Nanobody substitutions against the nucleoid-associated protein Llan_1340

Target, Llan_1340 from Legionellales (possibly one domain): MDINQNLGNIMKEAQKMQQRMQEAQKQLSELVVKGVSGGGLVEVEMNGRHEVNKVKISPSLMDEEVEMMEDLVMAAYNDAARKVEQASKQKISELTAGLNIPTDFMKEDEKE

Starting nanobody: QVQLVESGGGLVQAGGSLRLSCAASGFTISNHLIRWYRQAPGKEREWVAAILVGLDKMYYADSVKGRFTISRDNAKNTVYLQMNSLKPEDTAVYYCNVVIRQPNGKLENYWGQGTQVTVSA

This is the structural model for those sequences.
Amino acid sequence: MDINQNLGNIMKEAQKMQQRMQEAQKQLSELVVKGVSGGGLVEVEMNGRHEVNKVKISPSLMDEEVEMMEDLVMAAYNDAARKVEQASKQKISELTAGLNIPTDFMKEDEKE
Amino acid sequence: QVQLVESGGGLVQAGGSLRLSCAASGFTISNHLIRWYRQAPGKEREWVAAILVGLDKMYYADSVKGRFTISRDNAKNTVYLQMNSLKPEDTAVYYCNVVIRQPNGKLENYWGQGTQVTVSA
């Protein structure tokens, strides 16, 4: 068994993983989700870094109890955050699907 | 097709009670804000109360706090407004309302036909 050929195969696999990580990071940075609450009365647009880019509040909520608007915004934000988390978990799963990565790395990340 | 149907209005003496119902069809109330409004003759429609069904949170205009209670029955897809200690100033047509985002992305505003509440002195 040629040790140089084994090292070459390891380097190619590492380059493949690097490319897949860069693509996944790019897809996550370009991810935009909409969180909604109250059947769409409030929308929160959030990117893959959990930054809110836009909040849309229905004008029909004006002149009503402010706590109601606060609760709707909170619910819309949490809905958006859940969608981003789900997309991130799916990308991590896709990144590891074609690679023989020891599950211990993934389990330690989850134990926190 | 989304529909809201109010019922339970009527004539009552001051100090009395009524319970209004808002029966919803064409959507499930569980993830929506259902609101009650009222409109007295010659006045603009005003917000009265709301329930954010998914969080089981209730909200009231100052004019009705302590007298009105909003509730829901998810099995019947219905929201209720219990009105106690009624005053002549509560005389109005009462409407329930929901706003729903449609598949085309636009917000649609739905109203019931209203139910008359008349409170005599």

The site on the target combines a glycine loop (G38 to G40), hydrophobic L41, M68 and L72, and acidic E43, E64, E65, E67 and D71. The nanobody meets the loop with N31, H32, R101 and L107, the hydrophobic patch with L33, L52 and V99, and the acids with R35, Y37, W47, K57, Y59, K65 and R101. Numbering is sequential along each chain, not by an antibody scheme. All structures and effects here are computed predictions, and real binding may differ.

V99→A in CDR3 is expected to enhance affinity. Alanine still touches target L41, and the nanobody's L107 now reaches that leucine too. The smaller side chain may let CDR3 settle closer around it. A99 is carried forward.

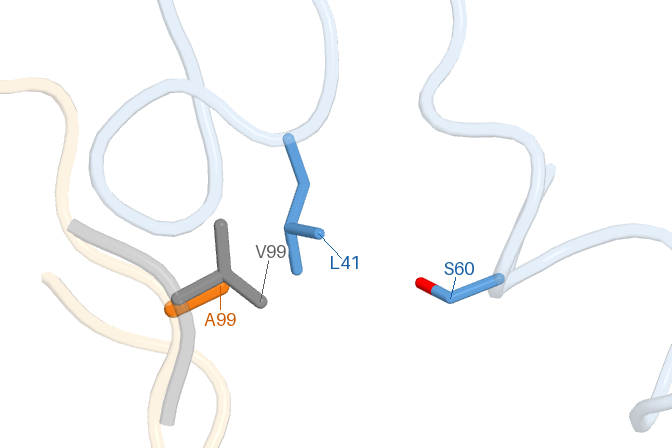
V99→A beside target L41 and S60, with the old side chain gray, the new one orange and target residues blue. Dashes in these pictures mark polar contacts in a single prediction; the description keeps to bonds found in a majority of the models.

G54→S in CDR2 leaves predicted affinity about the same. Neither residue makes lasting contact with the target, so the added hydroxyl has no evident partner there. Glycine stays.

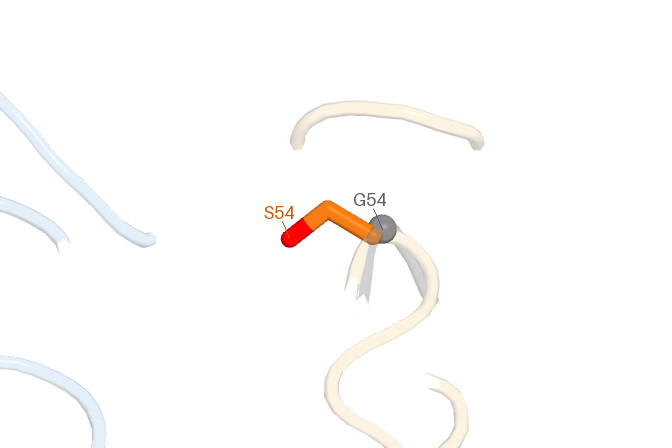
G54→S, with no target residue near enough to show.

R35→W in CDR1 is predicted to destabilize the complex. Arginine touches target L41, hydrogen-bonds to S60 and forms a salt bridge with E64, whereas tryptophan only rests against E64 and M68. Framework Y37 and W47 also lose their hold on target E64, and W47 on E65. A bulky neutral ring seems a poor replacement in this polar network.

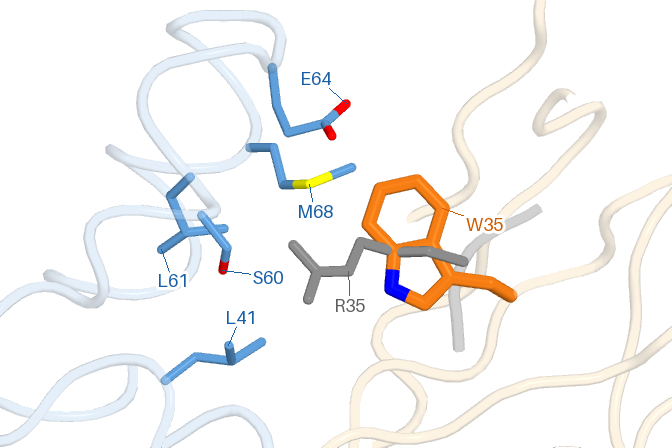
R35→W with target L41, S60, L61, E64 and M68.

The mutant with R35→E, L52→S, Y59→F and R101→N ranks far lower. It has no reliably modelled binding position, so its contacts are unknown. It removes both arginines that pair with target glutamates, shrinks the leucine against target L72 and deletes the hydroxyl facing target D71. Any of these could contribute.

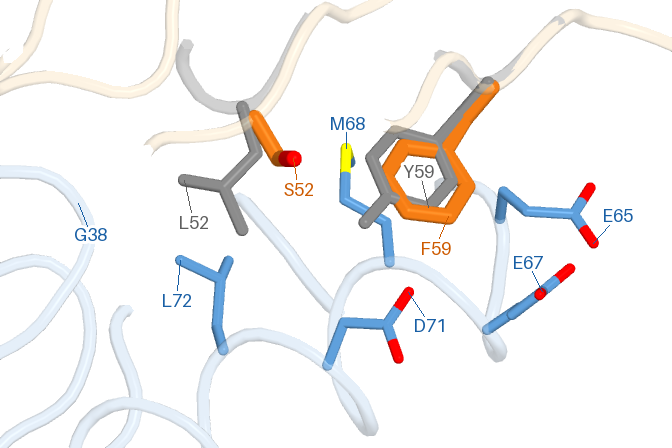
Y59→F and L52→S laid onto the earlier design's pose, with target E65, E67, M68, D71 and L72.

Together, N31→S, L55→A, Y59→L and R101→D are predicted to diminish binding sharply. The placement on the target is again uncertain. Losing the ring that spans target E65, E67, M68 and D71 could be costly, as could putting an acid near target E43, but the effects cannot be separated.

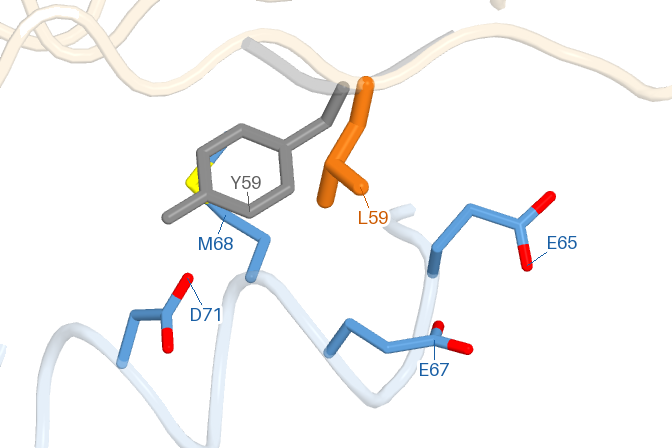
Y59→L with target E65, E67, M68 and D71.

With I34→M in CDR1, the design ranks about level. Although it lies between two interface residues, position 34 does not engage the target with either side chain. Isoleucine is retained.

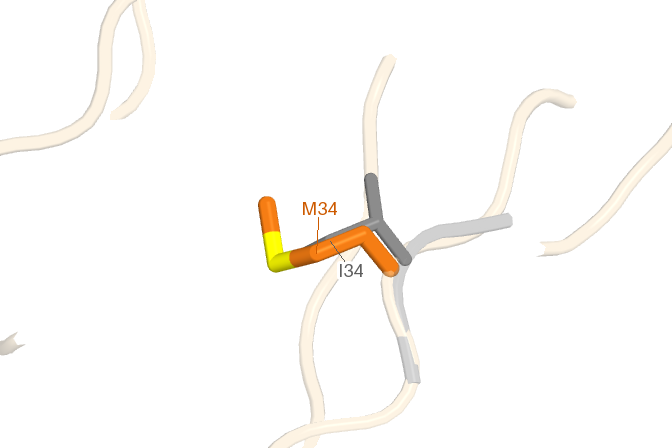
I34→M, with no target residue within drawing range.

Combining S30→I, G54→S, L55→I and N109→D makes little difference to predicted binding. Positions 30, 54 and 109 stay off the target. I55 sits against target D71, where leucine only grazed D71, M74 and A75, and the nanobody's K57 adds a salt bridge to target E67. The extra contacts bring no net gain, and the set is dropped.

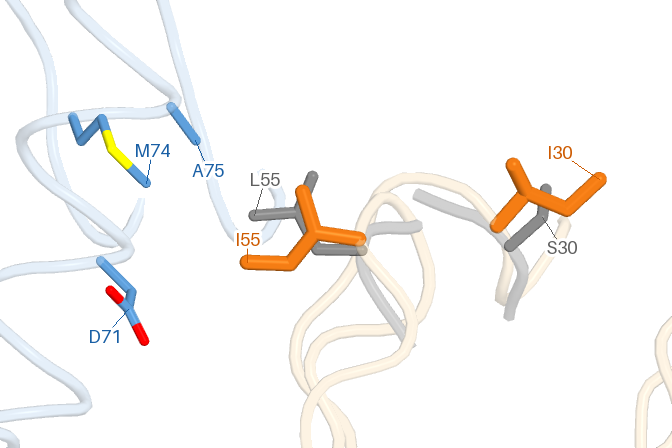
L55→I and S30→I, with target D71, M74 and A75.

K57→I in CDR2 is expected to reduce affinity. Isoleucine still touches target D71 but cannot form lysine's salt bridge, and the nanobody's D62 now lies close to the like-charged target E65. A short, branched, wholly nonpolar side chain may suit this acidic surface poorly.

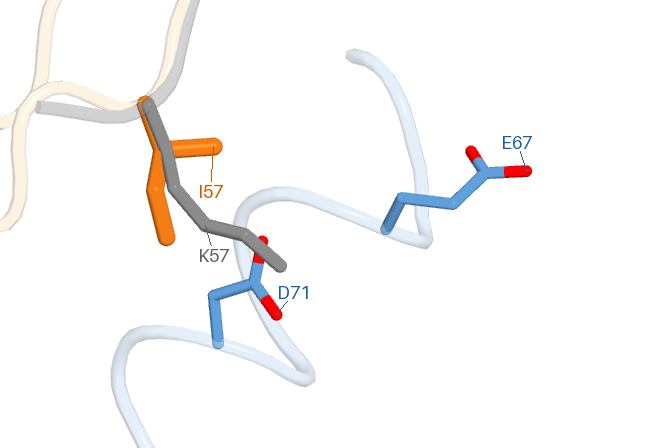
K57→I next to target E67 and D71.

The L33→P mutant, altered in CDR1, is expected to be a much weaker binder. Leucine bridges target L41 and M68, while proline touches G38 and L41. The backbone hydrogen bond from N31 to target G39 disappears, as do the contacts of W47 with target M68 and of Y59's ring with target D71. Proline probably distorts the local backbone, and new contacts from A50 to target M68 and Y60 to target E65 do not compensate.

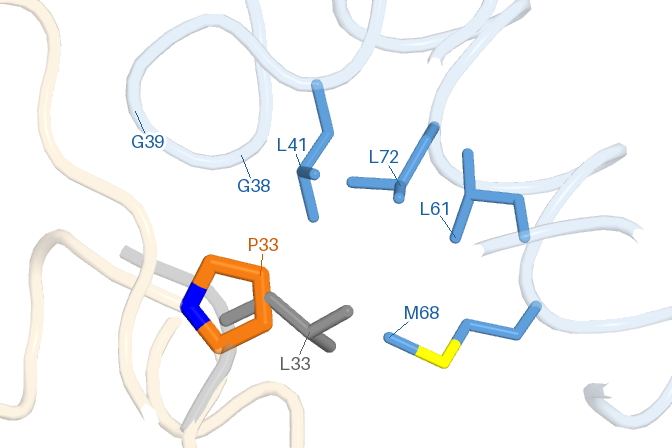
L33→P among target G38, G39, L41, M68 and L72.

L33→F, K57→I, A99→S and L107→E together are predicted to destabilize the complex greatly. F33 keeps target L41 and M68, and E107 gains hydrogen bonds to target S58 and S60. However, S99 only brushes target L41, the salt bridge from position 57 is gone, R35 loses target S60, and W47 loses target E64 and E65. K57→I ranks lower by itself, but the other three substitutions' shares are unknown.

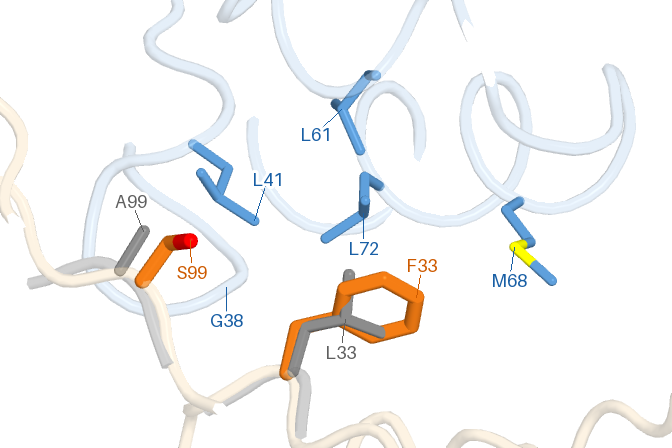
L33→F and A99→S with target G38, L41, L61, M68 and L72.

The combination of G54→S, I100→V, R101→Q and N109→D is predicted to boost binding. Q101 keeps the backbone hydrogen bond to target G39, lies against G40 instead of hydrogen-bonding to it, and replaces the salt bridge to E43 with a hydrogen bond. V100, like isoleucine, only skims target G39. S54 and D109 remain off the target, and K57 again reaches target E67. Those last features also occur in an earlier mutant that ranks level, which hints at positions 100 and 101, though neither is isolated. All four substitutions join A99 in the best design so far.

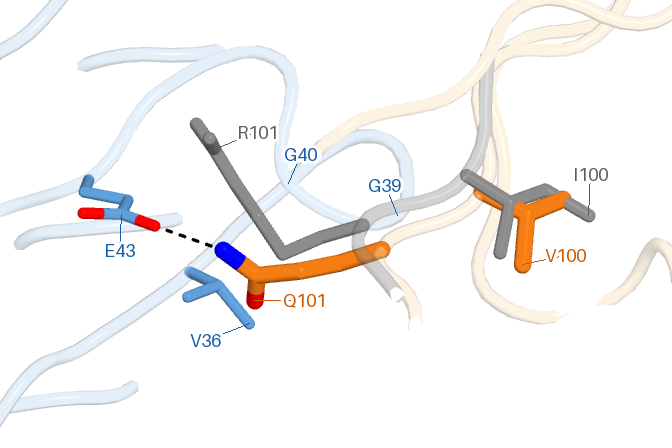
R101→Q and I100→V with target V36, G39, G40 and E43.

K57→R has no clear effect on expected affinity. Arginine keeps a salt bridge to target D71 and gives up the one to E67, suggesting that the second pairing adds little. Lysine stays.

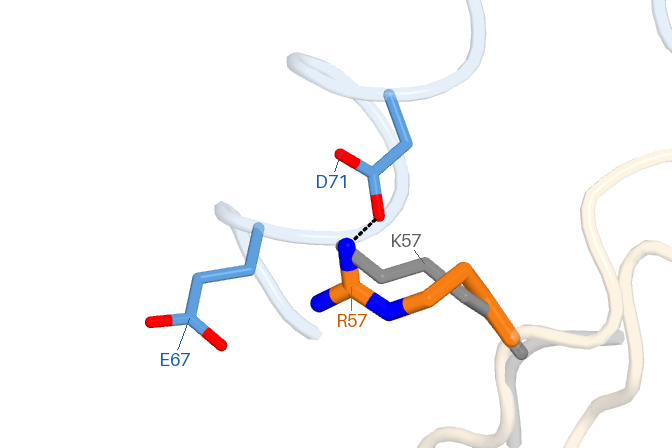
K57→R beside target E67 and D71.

A mutant carrying R35→H, A50→K, L55→M and Y59→F ranks much lower. No dependable binding arrangement emerges. Histidine lacks arginine's reach toward target E64, lysine may crowd the space by target M68, and phenylalanine cannot hydrogen-bond to target D71. These are possible causes, none tested separately.

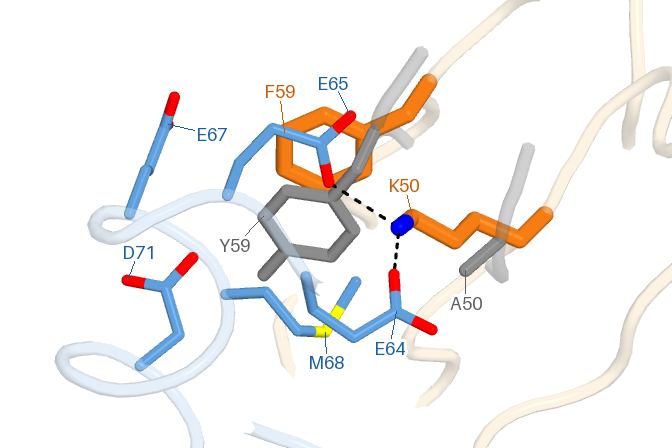
Y59→F and A50→K with target E64, E65, E67, M68 and D71.

Predicted binding is essentially unchanged by N31→D in CDR1. This position hydrogen-bonds to target G39 backbone to backbone, which aspartate does just as asparagine does. The substitution is not kept.

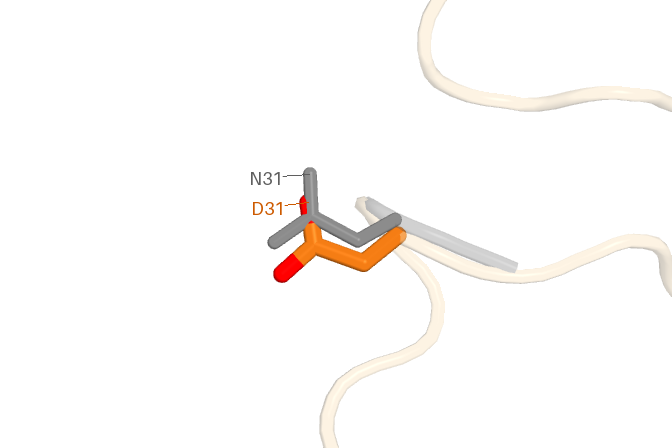
N31→D, with no target residue close enough to appear.

L33→V, L52→I, L55→I and Y59→W jointly are expected to reduce affinity substantially. V33 adds target L72 and I52 adds target M68, while I55 leaves the target. W59 still covers target E65, E67 and M68 but loses D71 and its hydrogen bond. W47 also lets go of target M68, and K57 of target E67. Broader hydrophobic contact apparently does not offset these losses, though no one substitution can be blamed.

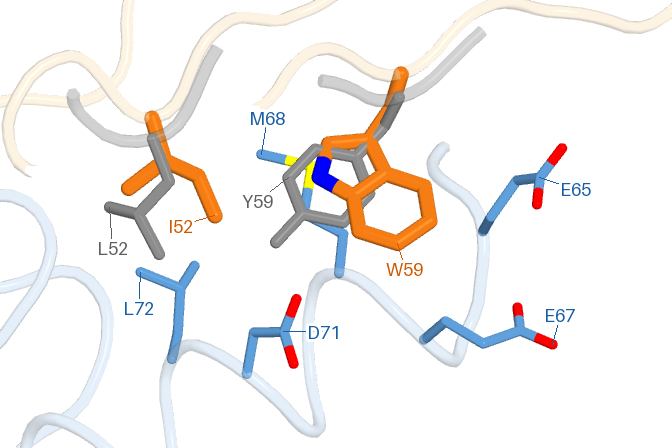
Y59→W and L52→I with target E65, E67, M68, D71 and L72.

L107→I in CDR3 is predicted to diminish binding. Leucine touches both target G40 and L41, but isoleucine reaches only G40. Since the two are the same size, shape probably matters here, with branching near the backbone costing the L41 contact.

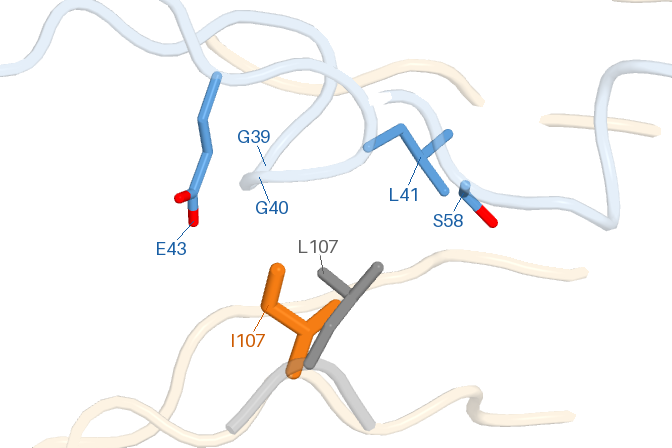
L107→I near target G39, G40, L41, E43 and S58.

K57→Y ranks about even with the best design so far and is not adopted. Tyrosine lies against target D71 without either salt bridge, so a positive charge appears dispensable here. The contacts do not explain why it fares better than isoleucine, which was tried in an earlier background, though its length and polar tip may help.

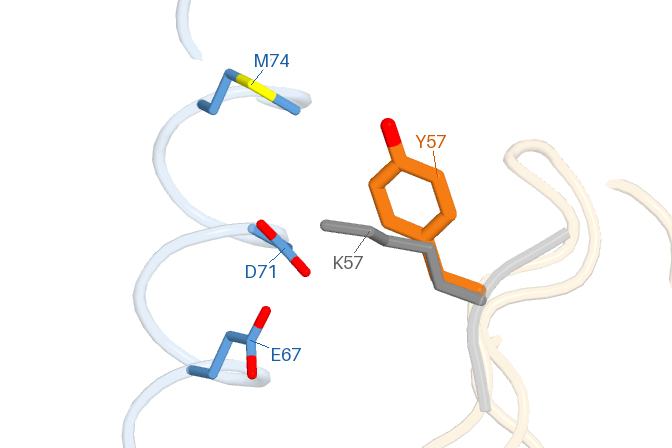
K57→Y with target E67, D71 and M74.

With R35→V, A99→Y, V100→L and Q101→Y, the nanobody is expected to be a far weaker binder. Its position on the target cannot be modelled with confidence. Valine cannot supply arginine's bonds to target S60 and E64, and two tyrosines may overfill the space by the target's L41 and glycine loop, but the cause remains unresolved.

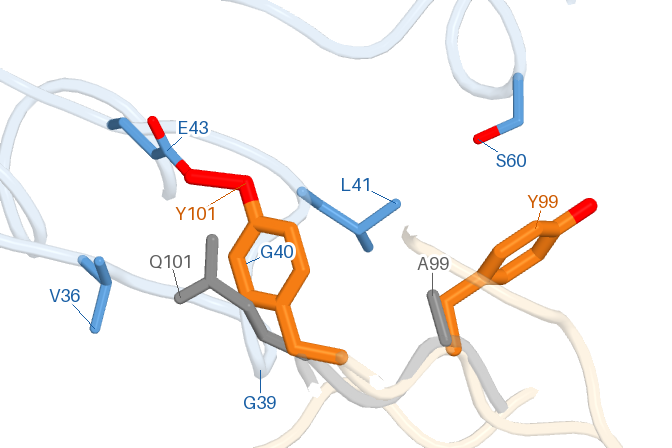
Q101→Y and A99→Y with target V36, G39, G40, L41, E43 and S60.

The best design overall carries G54→S, V99→A, I100→V, R101→Q and N109→D. It ranks far higher than the starting nanobody, with moderate confidence in its predicted interface.

Final nanobody: QVQLVESGGGLVQAGGSLRLSCAASGFTISNHLIRWYRQAPGKEREWVAAILVSLDKMYYADSVKGRFTISRDNAKNTVYLQMNSLKPEDTAVYYCNVAVQQPNGKLEDYWGQGTQVTVSA

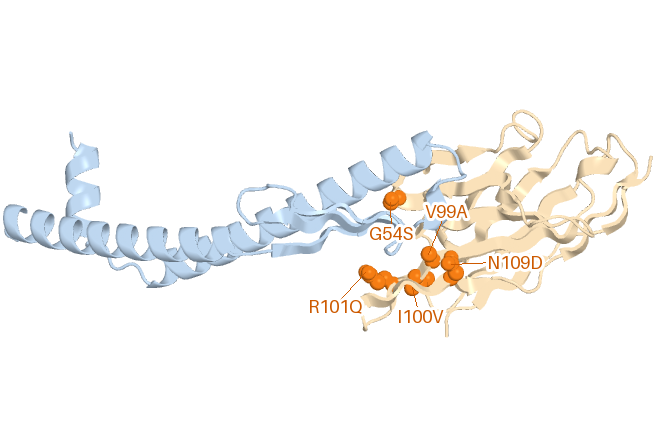
The final complex, with the target pale blue, the nanobody pale orange and side chains that differ from the start as orange spheres.

The predictions favor a close hydrophobic fit around target L41, M68 and L72, made by leucines at nanobody positions 33, 52 and 107 and a small alanine at 99. The target's glycine loop is held by backbone hydrogen bonds from positions 31 and 101, and a neutral glutamine at 101 suffices for target E43. Along the acidic face, they favor R35 for target S60 and E64, supported by Y37 and W47, and Y59 across target E65 to D71, although Y59 was only ever changed alongside other residues. Position 57 accepts lysine, arginine or tyrosine against target D71. The substitutions to avoid are proline at 33, tryptophan at 35, isoleucine at 57 or 107, and combinations that replace R35 or Y59.